Side-chain changes in an antibody Fv against a transglutaminase-like protein

The target was a transglutaminase-like domain-containing protein from Candidatus Peregrinibacteria: MSEQPTSSEMPLEFSALVQQFMRLPREKKLVAAYEFVRDIAYGNIGSRSAFDVLDAKKGTCSGKHALLKLLLQELGEEVQSWFAKHNFGKFPIHPWPSELAELQDKDIPDYHDFLKLKVGNEWVTVDAVFDKPLTALGFPALEWDGKTSMQLPIDASEIFPAEGEMEDHKKQLISGLPEEAQKKRKEFLTAMTAWLDANRSSKF

The starting Fv, with heavy (HC) and light (LC) chains each numbered sequentially, was: VH: QVQLQQPGAEVVKPGASVRLSCKASGYIFPFNNINWVKQRPGQGLEWIGNINLYLDLTNHNEKFKSKATLTADTSSSTAYMQLSSLTSDDSAVYYCARQVSLRTGKTYWGQGTTLTVSS VL: DVQMTQSPASLSVSVGETVTITCRASENAGDYLAWYQQKQGKSPQLLVYAASNLAAGVPSRFSGSGSGTQYSLKINSLQSEDFGSYYCQHVGLDGWTFGSGTKLEIK

The predicted pose of the binder on its target:
């Protein structure tokens, strides 16, 4: 990619959103941007594009964090994309749905996207992946105060920065997994998506 | 499917205030603006203002800044518009509307509330 | 504030005719222009978004065009169900602006 988008080239809906956050007091606008993206429904839409997530009001970790990164950057913050390797077989939902029982505790590698934000001389962890209504389904609650590191909601075995575009790097990481692992990962995502679709739509 | 539910009609006396409601139902992210539009009998559409249900932030057409107060209850996904110091000029149909995405053309309109200001 | 000047205010036409309705924006609208149809007693219905894209379910006899400050809605081969009122709309950062409307009546 030879060019990055500018604020004058952003979709109107995104620019209007940034303008609204800028009307909030300084101490509130980072938390407001975080909570806005956090509370976008977690779920697969077949795209990791920030603007597709904004349009659909639904996205997985990659899409939601692509959107949050753009928002924080437009608010004047220095932000980096990062990955955490983890196991879908140990996904942090309690209790596990019976529909996913055959996948529980299996070795199902995945790469979780999250952000680091520069606060003074420190880089703090920011993770907006799971929306608040998911807590009724056994997902962890995510809260951020706008200035200190969060704990990741998954049990990471390896943490490293993204290189280049986050989406391209994630495709590279996934395609580098053994084919059996890629198949299991897809099975988990398919089953989780189906379960969420069956259980969440009535609980907005 | 998202629906925007509005009461069908309201009849009020001159000088009074009224609060009109717009309840969103179905699966809705609370982060979209709810827009309010006035239409007098036989006249065009006139934008009054909007409110972001999540941020509780408003914009107004300057013409309506003192006439209309926009509020929201995000827990029930309901937007409210209070119209004050009612006169016969306030008799109109009032719509609420939500523009989800200009990229895909997703928009939703309520059926409108007919307000009659009558002695 | 972007102001919209819509013309004509009314048309009296027959089924099968082709009509064009225009909107002029007071400044560059950035293609954030929509067209609505409104039947008497009903809510407005979106026809065109982003200047030229047809909304879902809208017949292909409708088309939008234009850019910058000049925009048009064209209706080819008018049908009996097309009579009603038409409005252009600019969507800005801080809110909406509607054109004054065009009433399309059967001759």
């Amino acid at each position: 990619m030879s060019e990055q988008p500018t604020s004058s080239e952003m979709p109107l809906e995104f620019s209007a959103l940034v303008q609204q956050f800028m009307r909030l007091p300084r101490e509130k606008k980072l938390v407001a941007a975080y909570e806005f993206v956090r509370d976008i429904a977690y779920g697969n839409i077949g795209s990791r594009s920030a603007f597709d997530v904004l349009d659909a009001k639904k996205g997985t970790c990659s899409g939601k964090h692509a959107l949050l990164k753009l928002l924080l950057q437009e608010l004047g913050e220095e932000v980096q994309s990062w990955f955490a390797k983890h196991n879908f077989g140990k996904f942090p939902i309690h209790p596990w749905p019976s529909e996913l029982a055959e996948l529980q505790d299996k070795d199902i590698p995945d790469y979780h996207d999250f952000l680091k934000l520069k606060v003074g001389n420190e880089w703090v962890t920011v993770d907006a992946v799971f929306d608040k209504p998911l807590t009724a389904l056994g997902f962890p609650a995510l809260e951020w105060d706008g200035k200190t590191s969060m704990q990741l909601p998954i049990d990471a075995s390896e943490i490293f920065p993204a290189e280049g575009e986050m989406e391209d790097h994630k495709k590279q990481l996934i395609s580098g997994l053994p084919e059996e692992a890629q198949k299991k990962r897809k099975e988990f995502l398919t089953a989780m998506t189906a379960w969420l679709d069956a259980n969440r739509s009535s609980k907005f | 499917q998202v629906q925007l539910q509005q009461p069908g009609a309201e009849v009020v006396k001159p000088g009074a205030s009224v609060r009109l409601s717009c309840k969103a139902s179905g699966y809705i992210f609370p982060f979209n603006n709810i827009n309010w539009v006035k239409q007098r009998p036989g006249q065009g559409l006139e934008w009054i203002g909007n409110i972001n249900l999540y941020l509780d932030l408003t914009n107004h057409n300057e013409k309506f800044k003192s006439k209309a107060t926009l509020t929201a209850d995000t827990s029930s996904s309901t937007a409210y518009m209070q119209l004050s110091s009612l006169t016969s000029d306030d008799s109109a149909v009032y719509y609420c509307a939500r523009q989800v995405s200009l990229r895909t053309g997703k928009t939703y309109w309520g059926q409108g509330t007919t307000l009659t200001v009558s002695s | 504030d972007v102001q919209m000047t819509q013309s004509p205010a009314s048309l009296s036409v027959s089924v099968g005719e082709t009509v064009t309705i225009t909107c002029r924006a007071s400044e560059n609208a950035g293609d954030y222009l929509a067209w609505y149809q409104q039947k008497q007693g009903k809510s407005p219905q979106l026809l065109v978004y982003a200047a030229s894209n047809l909304a879902a379910g809208v017949p292909s006899r409708f088309s939008g065009s234009g850019s910058g400050t000049q925009y048009s809605l064209k209706i080819n081969s008018l049908q009996s169900e097309d009579f009603g009122s038409y409005y252009c709309q600019h969507v800005g950062l801080d809110g909406w602006t509607f054109g004054s409307g065009t009433k399309l009546e059967i001759k």

Every structure and outcome here reflects a computed view of the interface, and none was measured in a laboratory.

The first design carried HC p.Tyr27Ile/p.Pro30Trp. The tyrosine had grazed target Ala41, Arg200 and Ser201, and the proline had rested on target Phe204. The pair made for a far worse predicted binder, with no reliable placement on the target. Neither change could be blamed individually, and the starting Fv remained the incumbent, the best design so far.

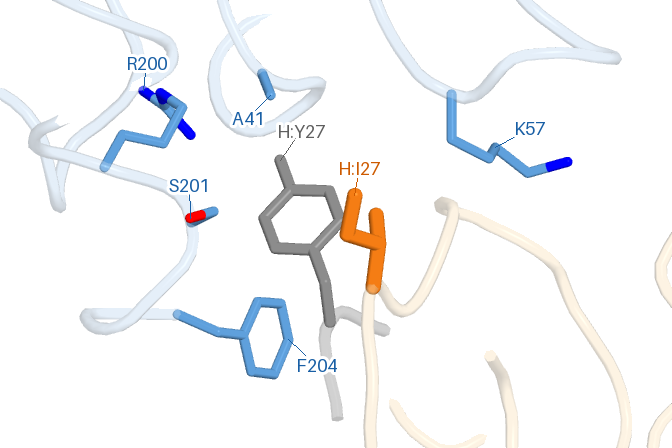
HC p.Tyr27Ile laid onto the earlier pose near target Ala41, Lys57, Arg200, Ser201 and Phe204, with the old side chain gray, the new one orange and target residues blue. Throughout, dashed lines are the polar contacts of just the one model drawn; the text goes by what most predictions agree on, which may be fewer bonds.

HC p.Asn32Tyr changed a CDR-H1 residue that had only brushed target Lys57. In the prediction, this variant performed better than the incumbent and replaced it. The tyrosine lay against Lys57 and hydrogen-bonded to the backbone of target Asp55. The pose shifted too: CDR-H2 gained contacts with target Gln20 and Phe36, while HC Phe29 left target Ile40 and Lys57, and HC Leu57 left target Leu24. The longer aromatic side chain probably bridged a gap that asparagine could not.

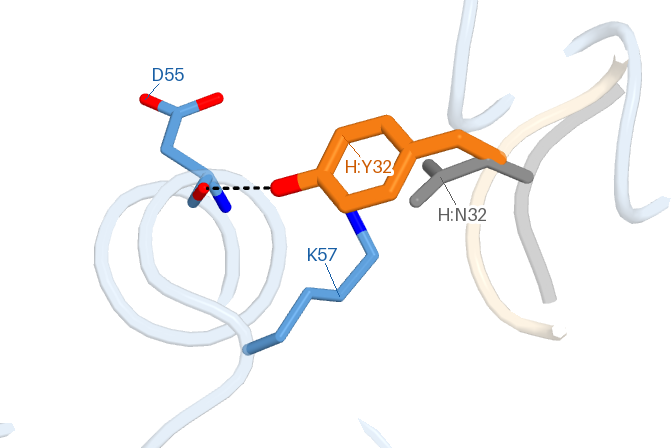
HC p.Asn32Tyr with target Asp55 and Lys57.

LC p.Leu93Pro replaced a CDR-L3 leucine that had lain along target Leu12, Ser15 and Ala16. Modelled in complex with the target, the variant was seemingly a much weaker binder, and it was discarded. No dependable pose emerged. Proline has less reach than leucine and restricts the backbone, and either property might have spoiled the fit against this helix.

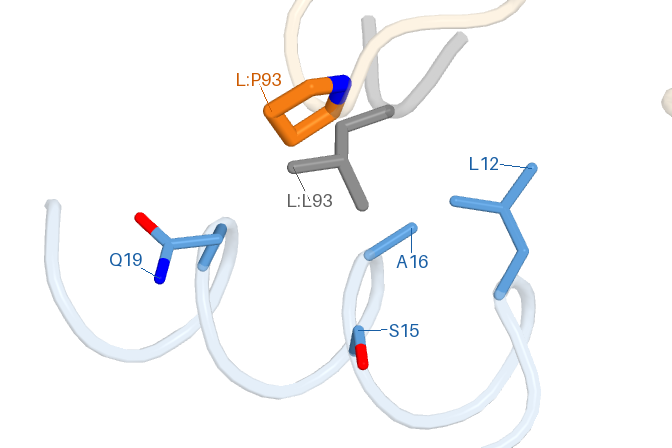
LC p.Leu93Pro with target Leu12, Ser15, Ala16 and Gln19.

HC p.Leu55Phe/p.Arg103Lys altered two loops. The CDR-H2 leucine had touched target Gln20 and Phe21, while the CDR-H3 arginine had leaned on target Pro11 and Phe51 and formed salt bridges with Asp52 and Asp55. Placed in the incumbent, the pair shifted predicted binding very unfavorably and was dropped. The model found no convincing complex. Lysine keeps the charge but lacks the broad guanidinium group suited to spanning two carboxylates, although the bulkier phenylalanine could equally have been responsible.

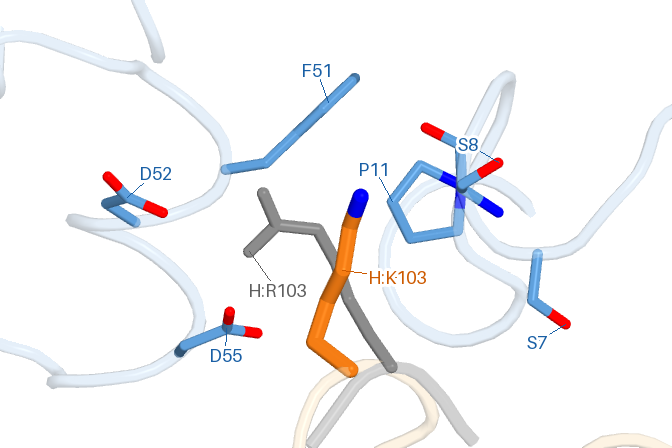
HC p.Arg103Lys laid onto the earlier pose near target Pro11, Phe51, Asp52 and Asp55.

LC p.Gly30Lys added a side chain where CDR-L1 had scarcely met target Gln4. Predicted binding rose, and this design became the incumbent. The lysine settled against target Ser7, and HC Leu102 gained contact with target Leu12. Meanwhile LC Asp31 released target Thr6 and Ser7, and HC Leu57 left target Gln20. The new packing may have outweighed these losses, and no salt bridge appeared that would credit the added charge.

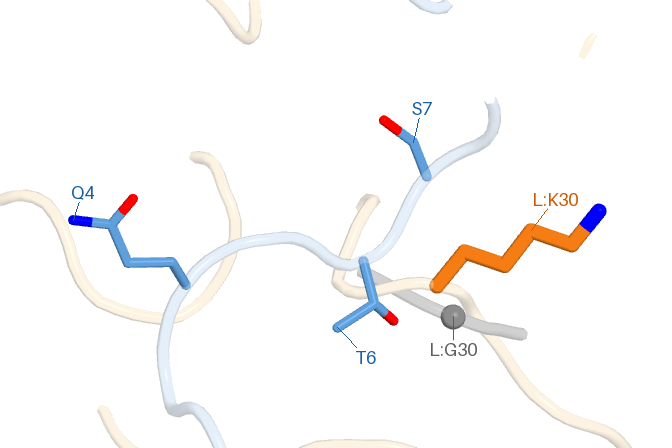
LC p.Gly30Lys with target Gln4, Thr6 and Ser7.

LC p.Leu93Pro was then tried in this new background, where the leucine had covered target Leu12, Ser15, Ala16 and Gln19. It made for a worse predicted binder and was not kept. This time a pose was obtained, in which proline retained Leu12 and Ala16 but lost Ser15 and Gln19. The compact ring apparently could not span as much of the target helix.

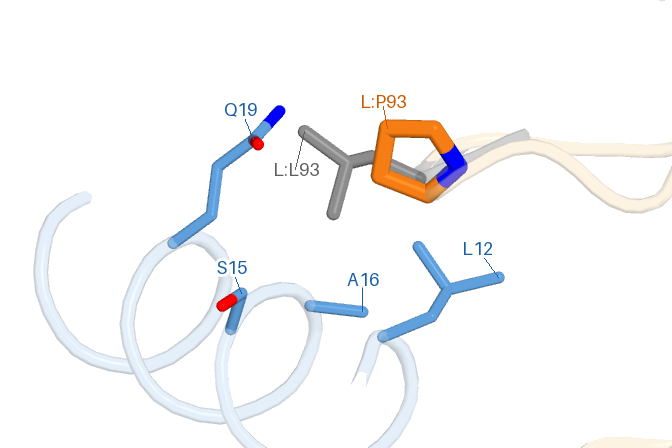
LC p.Leu93Pro beside target Leu12, Ser15, Ala16 and Gln19.

The next design combined HC p.Phe31Tyr/p.Arg103Met with LC p.Asp31Glu. The phenylalanine had sat among target Phe36, Asp39, Ile40 and Lys57, the arginine had paired with target Asp52 and Asp55, and the LC aspartate had lacked a steady partner. The variant was predicted to perform far worse than the incumbent, which stayed. It could not be placed with confidence. Neutral methionine cannot form the arginine's salt bridges, a plausible cost that was inseparable from the other changes.

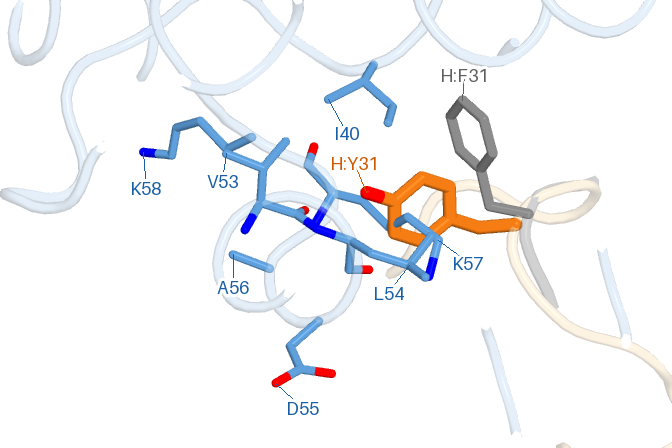
HC p.Phe31Tyr laid onto the earlier pose near target Ile40 and Val53 through Lys58.

HC p.Ile28Thr/p.Leu102Ala trimmed two hydrophobic residues, which had touched target Phe204 and Leu12 respectively. Modelled with the target, the variant seemed a stronger binder, and both changes were carried forward. Threonine kept the Phe204 contact, the alanine's backbone hydrogen-bonded to target Glu13, and HC Leu57 regained target Gln20. A smaller side chain may have let the CDR-H3 backbone approach the target, though neither change was tested alone.

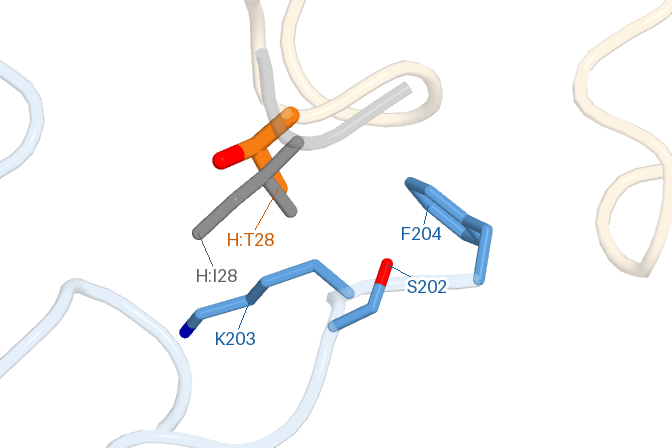
HC p.Ile28Thr with target Ser202, Lys203 and Phe204.

HC p.Asn33Phe put a ring at a CDR-H1 position that had made no lasting contact with the target. Introduced into the incumbent, it shifted computed binding unfavorably and was set aside. The phenylalanine reached target Gln20 and nothing was lost elsewhere, so the contacts did not explain the decline. Possibly the asparagine had helped to shape the loop.

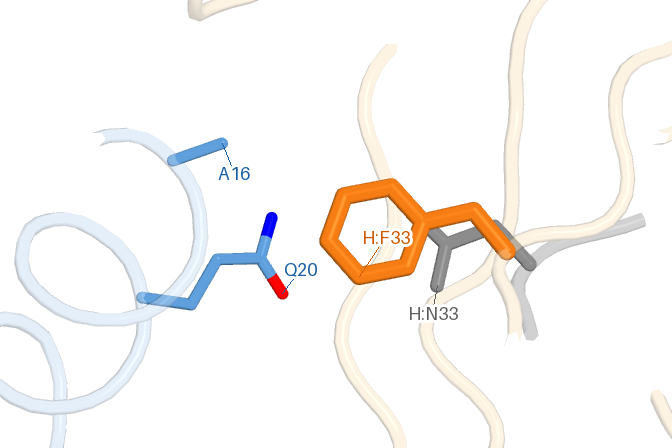
HC p.Asn33Phe with target Ala16 and Gln20.

HC p.Val100Ala came together with LC p.Gly92Ser/p.Leu93Trp. The valine had skimmed target Glu13 and the glycine target Leu12, while the leucine had followed the target helix from Leu12 to Gln19. Predicted binding dropped sharply, and the incumbent stood. In a shifted pose, alanine still skimmed Glu13, serine had no stable partner, and tryptophan lay farther along the helix, on Ala16, Gln19, Gln20 and Arg23. HC Tyr32 and HC Ala102 gained contacts, but the losses included the hydrogen bond from HC Thr58 to target Arg23. The large indole may have displaced the Fv, though the other changes could also have contributed.

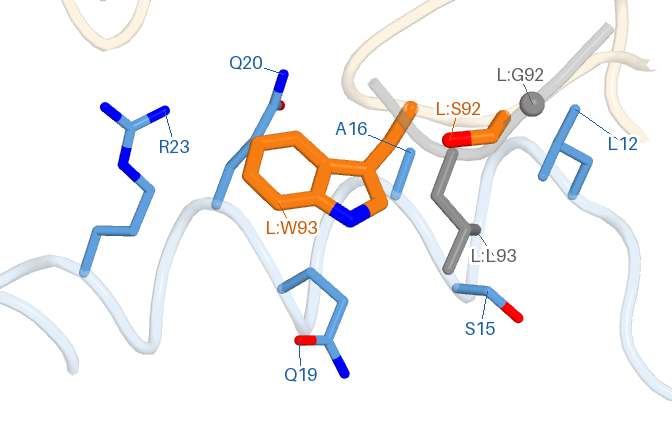
LC p.Gly92Ser/p.Leu93Trp with target Leu12, Ser15, Ala16, Gln19, Gln20 and Arg23.

HC p.Phe31Ile replaced the ring lodged among target Phe36, Asp39, Ile40 and Lys57. In the model, the variant performed far worse than the incumbent and was rejected. Isoleucine kept all those neighbours except Ile40. Elsewhere HC Arg103 lost target Phe51, and HC Ser101 gained a hydrogen bond to target Asp55. A side chain that branches close to the backbone probably filled this site poorly.

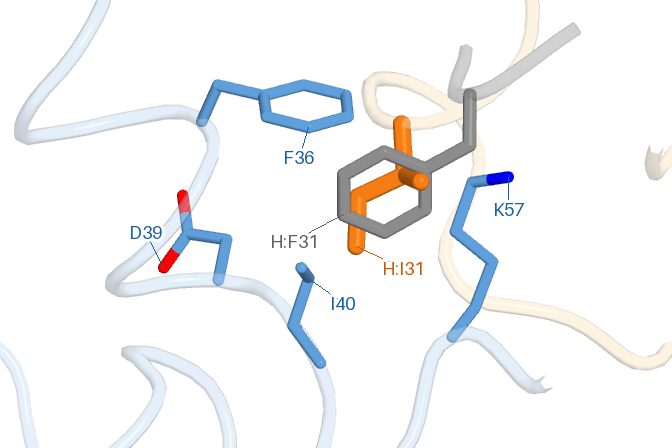
HC p.Phe31Ile with target Phe36, Asp39, Ile40 and Lys57.

HC p.Tyr32Phe/p.Arg103Val changed two partners of target Asp55. The tyrosine had bonded to its backbone while resting on target Lys57, and the arginine had bridged its side chain and that of target Asp52. The modelled variant appeared a much weaker binder and went no further. No trustworthy arrangement was found, perhaps because removing both the hydroxyl and the positive charge left this acidic patch short of polar partners.

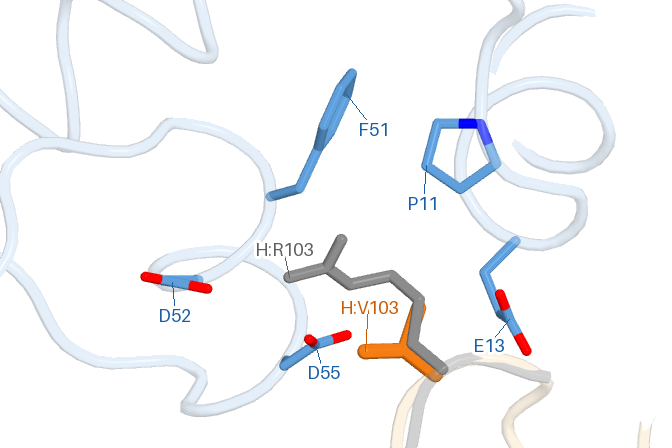
HC p.Arg103Val laid onto the earlier pose near target Pro11, Glu13, Phe51, Asp52 and Asp55.

HC p.Pro30Leu was paired with LC p.Leu93His. The proline had met target Phe204, and the LC leucine target Leu12, Ser15, Ala16 and Gln19. Placed in the incumbent, the changes moved predicted binding far in the unfavorable direction and were not retained. Histidine preserved those helix contacts and added a hydrogen bond to Ser15, but HC Leu30 found no steady partner and HC Thr28 also lost Phe204. The cost may have come from that uncompensated loss, or from setting a polar ring against a partly nonpolar surface.

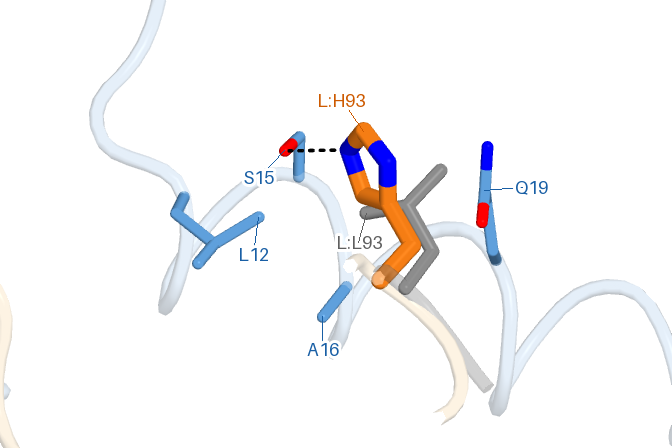
LC p.Leu93His with target Leu12, Ser15, Ala16 and Gln19.

HC p.Val100Phe/p.Arg103Leu lay wholly within CDR-H3. The valine had only just reached target Glu13, whereas the arginine had engaged target Pro11, Phe51, Asp52 and Asp55. Expected binding fell steeply, leaving the incumbent in place. The model settled on no clear pose. Leucine could offer packing but no countercharge to the aspartates, and the phenylalanine may also have crowded the loop.

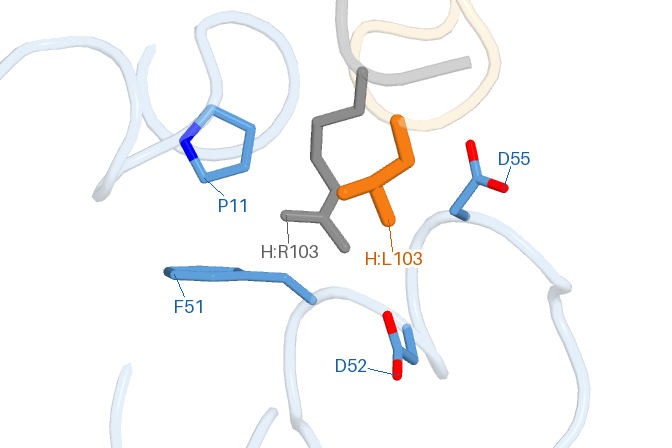
HC p.Arg103Leu with target Pro11, Phe51, Asp52 and Asp55.

HC p.Phe31Leu with LC p.Tyr32Arg replaced two aromatic residues. The phenylalanine had contacted target Phe36, Asp39, Ile40 and Lys57, and the CDR-L1 tyrosine had covered target Leu12. Together the changes made for a far worse predicted binder and were discarded. There was no credible pose to inspect. A charged arginine would plausibly suit the hydrophobic Leu12 poorly, but this design did not separate the two effects.

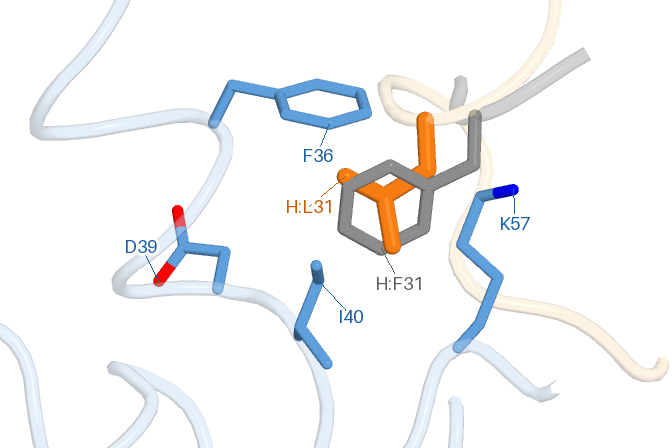
HC p.Phe31Leu with target Phe36, Asp39, Ile40 and Lys57.

HC p.Pro30Lys/p.Phe31Leu/p.Tyr54His spanned CDR-H1 and CDR-H2. The proline had rested on target Phe204, and the phenylalanine on target Phe36, Asp39, Ile40 and Lys57. The tyrosine had lain against target Glu35 and Phe36, hydrogen-bonding to their backbones and to Asp39. The variant was predicted to perform better than the incumbent and succeeded it.

Lysine now formed a salt bridge with target Asp39, and leucine held Phe36, Ile40 and Lys57. Histidine fitted against target Phe21, Glu35 and Phe36 and bonded to the backbone of Ala32. HC Thr28 lost target Phe204, and HC Leu57 lost target Gln20. The new charge pair may have repaid those losses, and leucine reached Ile40 where isoleucine had not, but no single change could be credited. That leucine was tolerated here suggested either that it needed these companions or that LC Arg32 had harmed the preceding design.

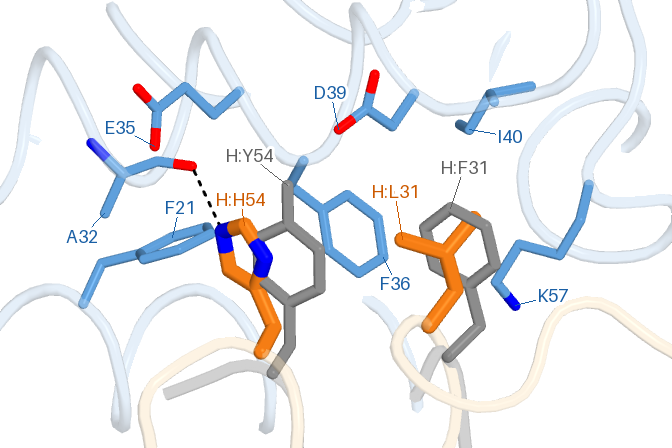
HC p.Phe31Leu/p.Tyr54His with target Phe21, Ala32, Glu35, Phe36, Asp39, Ile40 and Lys57.

LC p.Gly92Ser, now on its own, changed the CDR-L3 glycine that had lightly touched target Leu12. In the modelled complex, the variant seemed a much weaker binder, and it was not adopted. Serine touched Leu12 just as lightly, and HC His54 gained packing against target Ala32, so the contacts offered no explanation. The loop may have required a backbone conformation that only glycine adopts easily.

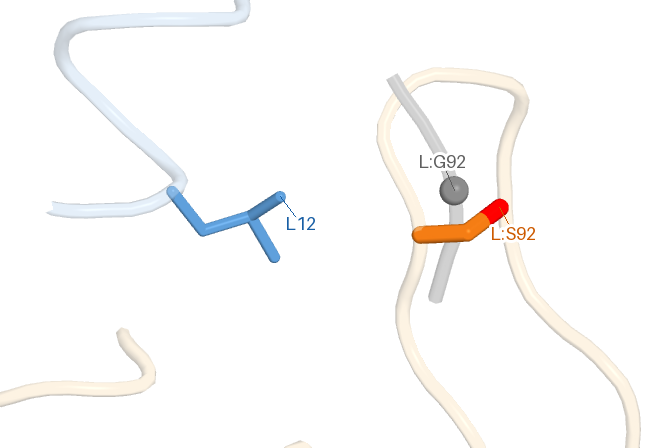
LC p.Gly92Ser with target Leu12.

The best design overall carried HC p.Ile28Thr/p.Pro30Lys/p.Phe31Leu/p.Asn32Tyr/p.Tyr54His/p.Leu102Ala and LC p.Gly30Lys. It was predicted to bind far better than the starting Fv, with a confidently modelled interface.

Its sequence was: VH: QVQLQQPGAEVVKPGASVRLSCKASGYTFKLYNINWVKQRPGQGLEWIGNINLHLDLTNHNEKFKSKATLTADTSSSTAYMQLSSLTSDDSAVYYCARQVSARTGKTYWGQGTTLTVSS VL: DVQMTQSPASLSVSVGETVTITCRASENAKDYLAWYQQKQGKSPQLLVYAASNLAAGVPSRFSGSGSGTQYSLKINSLQSEDFGSYYCQHVGLDGWTFGSGTKLEIK

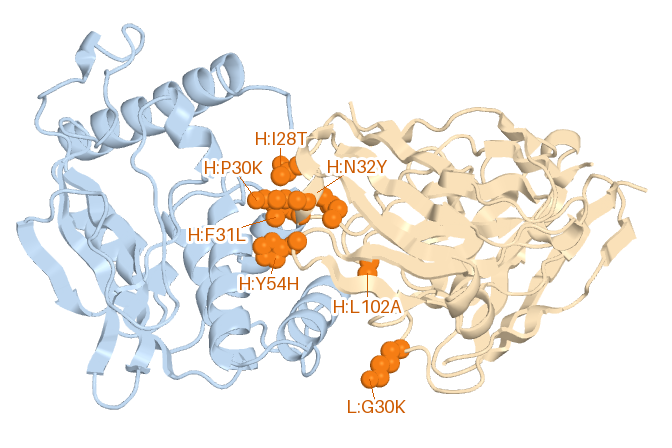
The whole final complex, with the target pale blue, the binder pale orange and side chains that differ from the start as orange spheres.

The predictions favored a binder that met the target's acidic residues with positive charge: HC Arg103 at target Asp52 and Asp55, and HC Lys30 at target Asp39. Every design lacking that arginine fared far worse, although each also carried other changes. They favored tyrosine at HC 32 against target Lys57, and a hydrophobic residue at HC 31 able to reach both target Phe36 and Ile40, either phenylalanine or, alongside HC Lys30 and HC His54, leucine. In CDR-H2, a polar ring at HC 54 and leucine at HC 55 covered target Phe21 and its surroundings, while HC Thr58 and HC Asn59 hydrogen-bonded to target Arg23. A small residue sufficed at HC 102, whose backbone met target Glu13.

On the light chain, the predictions favored enclosing target Leu12 with LC Tyr32, LC Val91 and LC Leu93, and preferred lysine to glycine at LC 30. The clearest things to avoid, each tested alone, were proline at LC 93, serine at LC 92, isoleucine at HC 31 and phenylalanine at HC 33. An added contact did not by itself mean better predicted binding.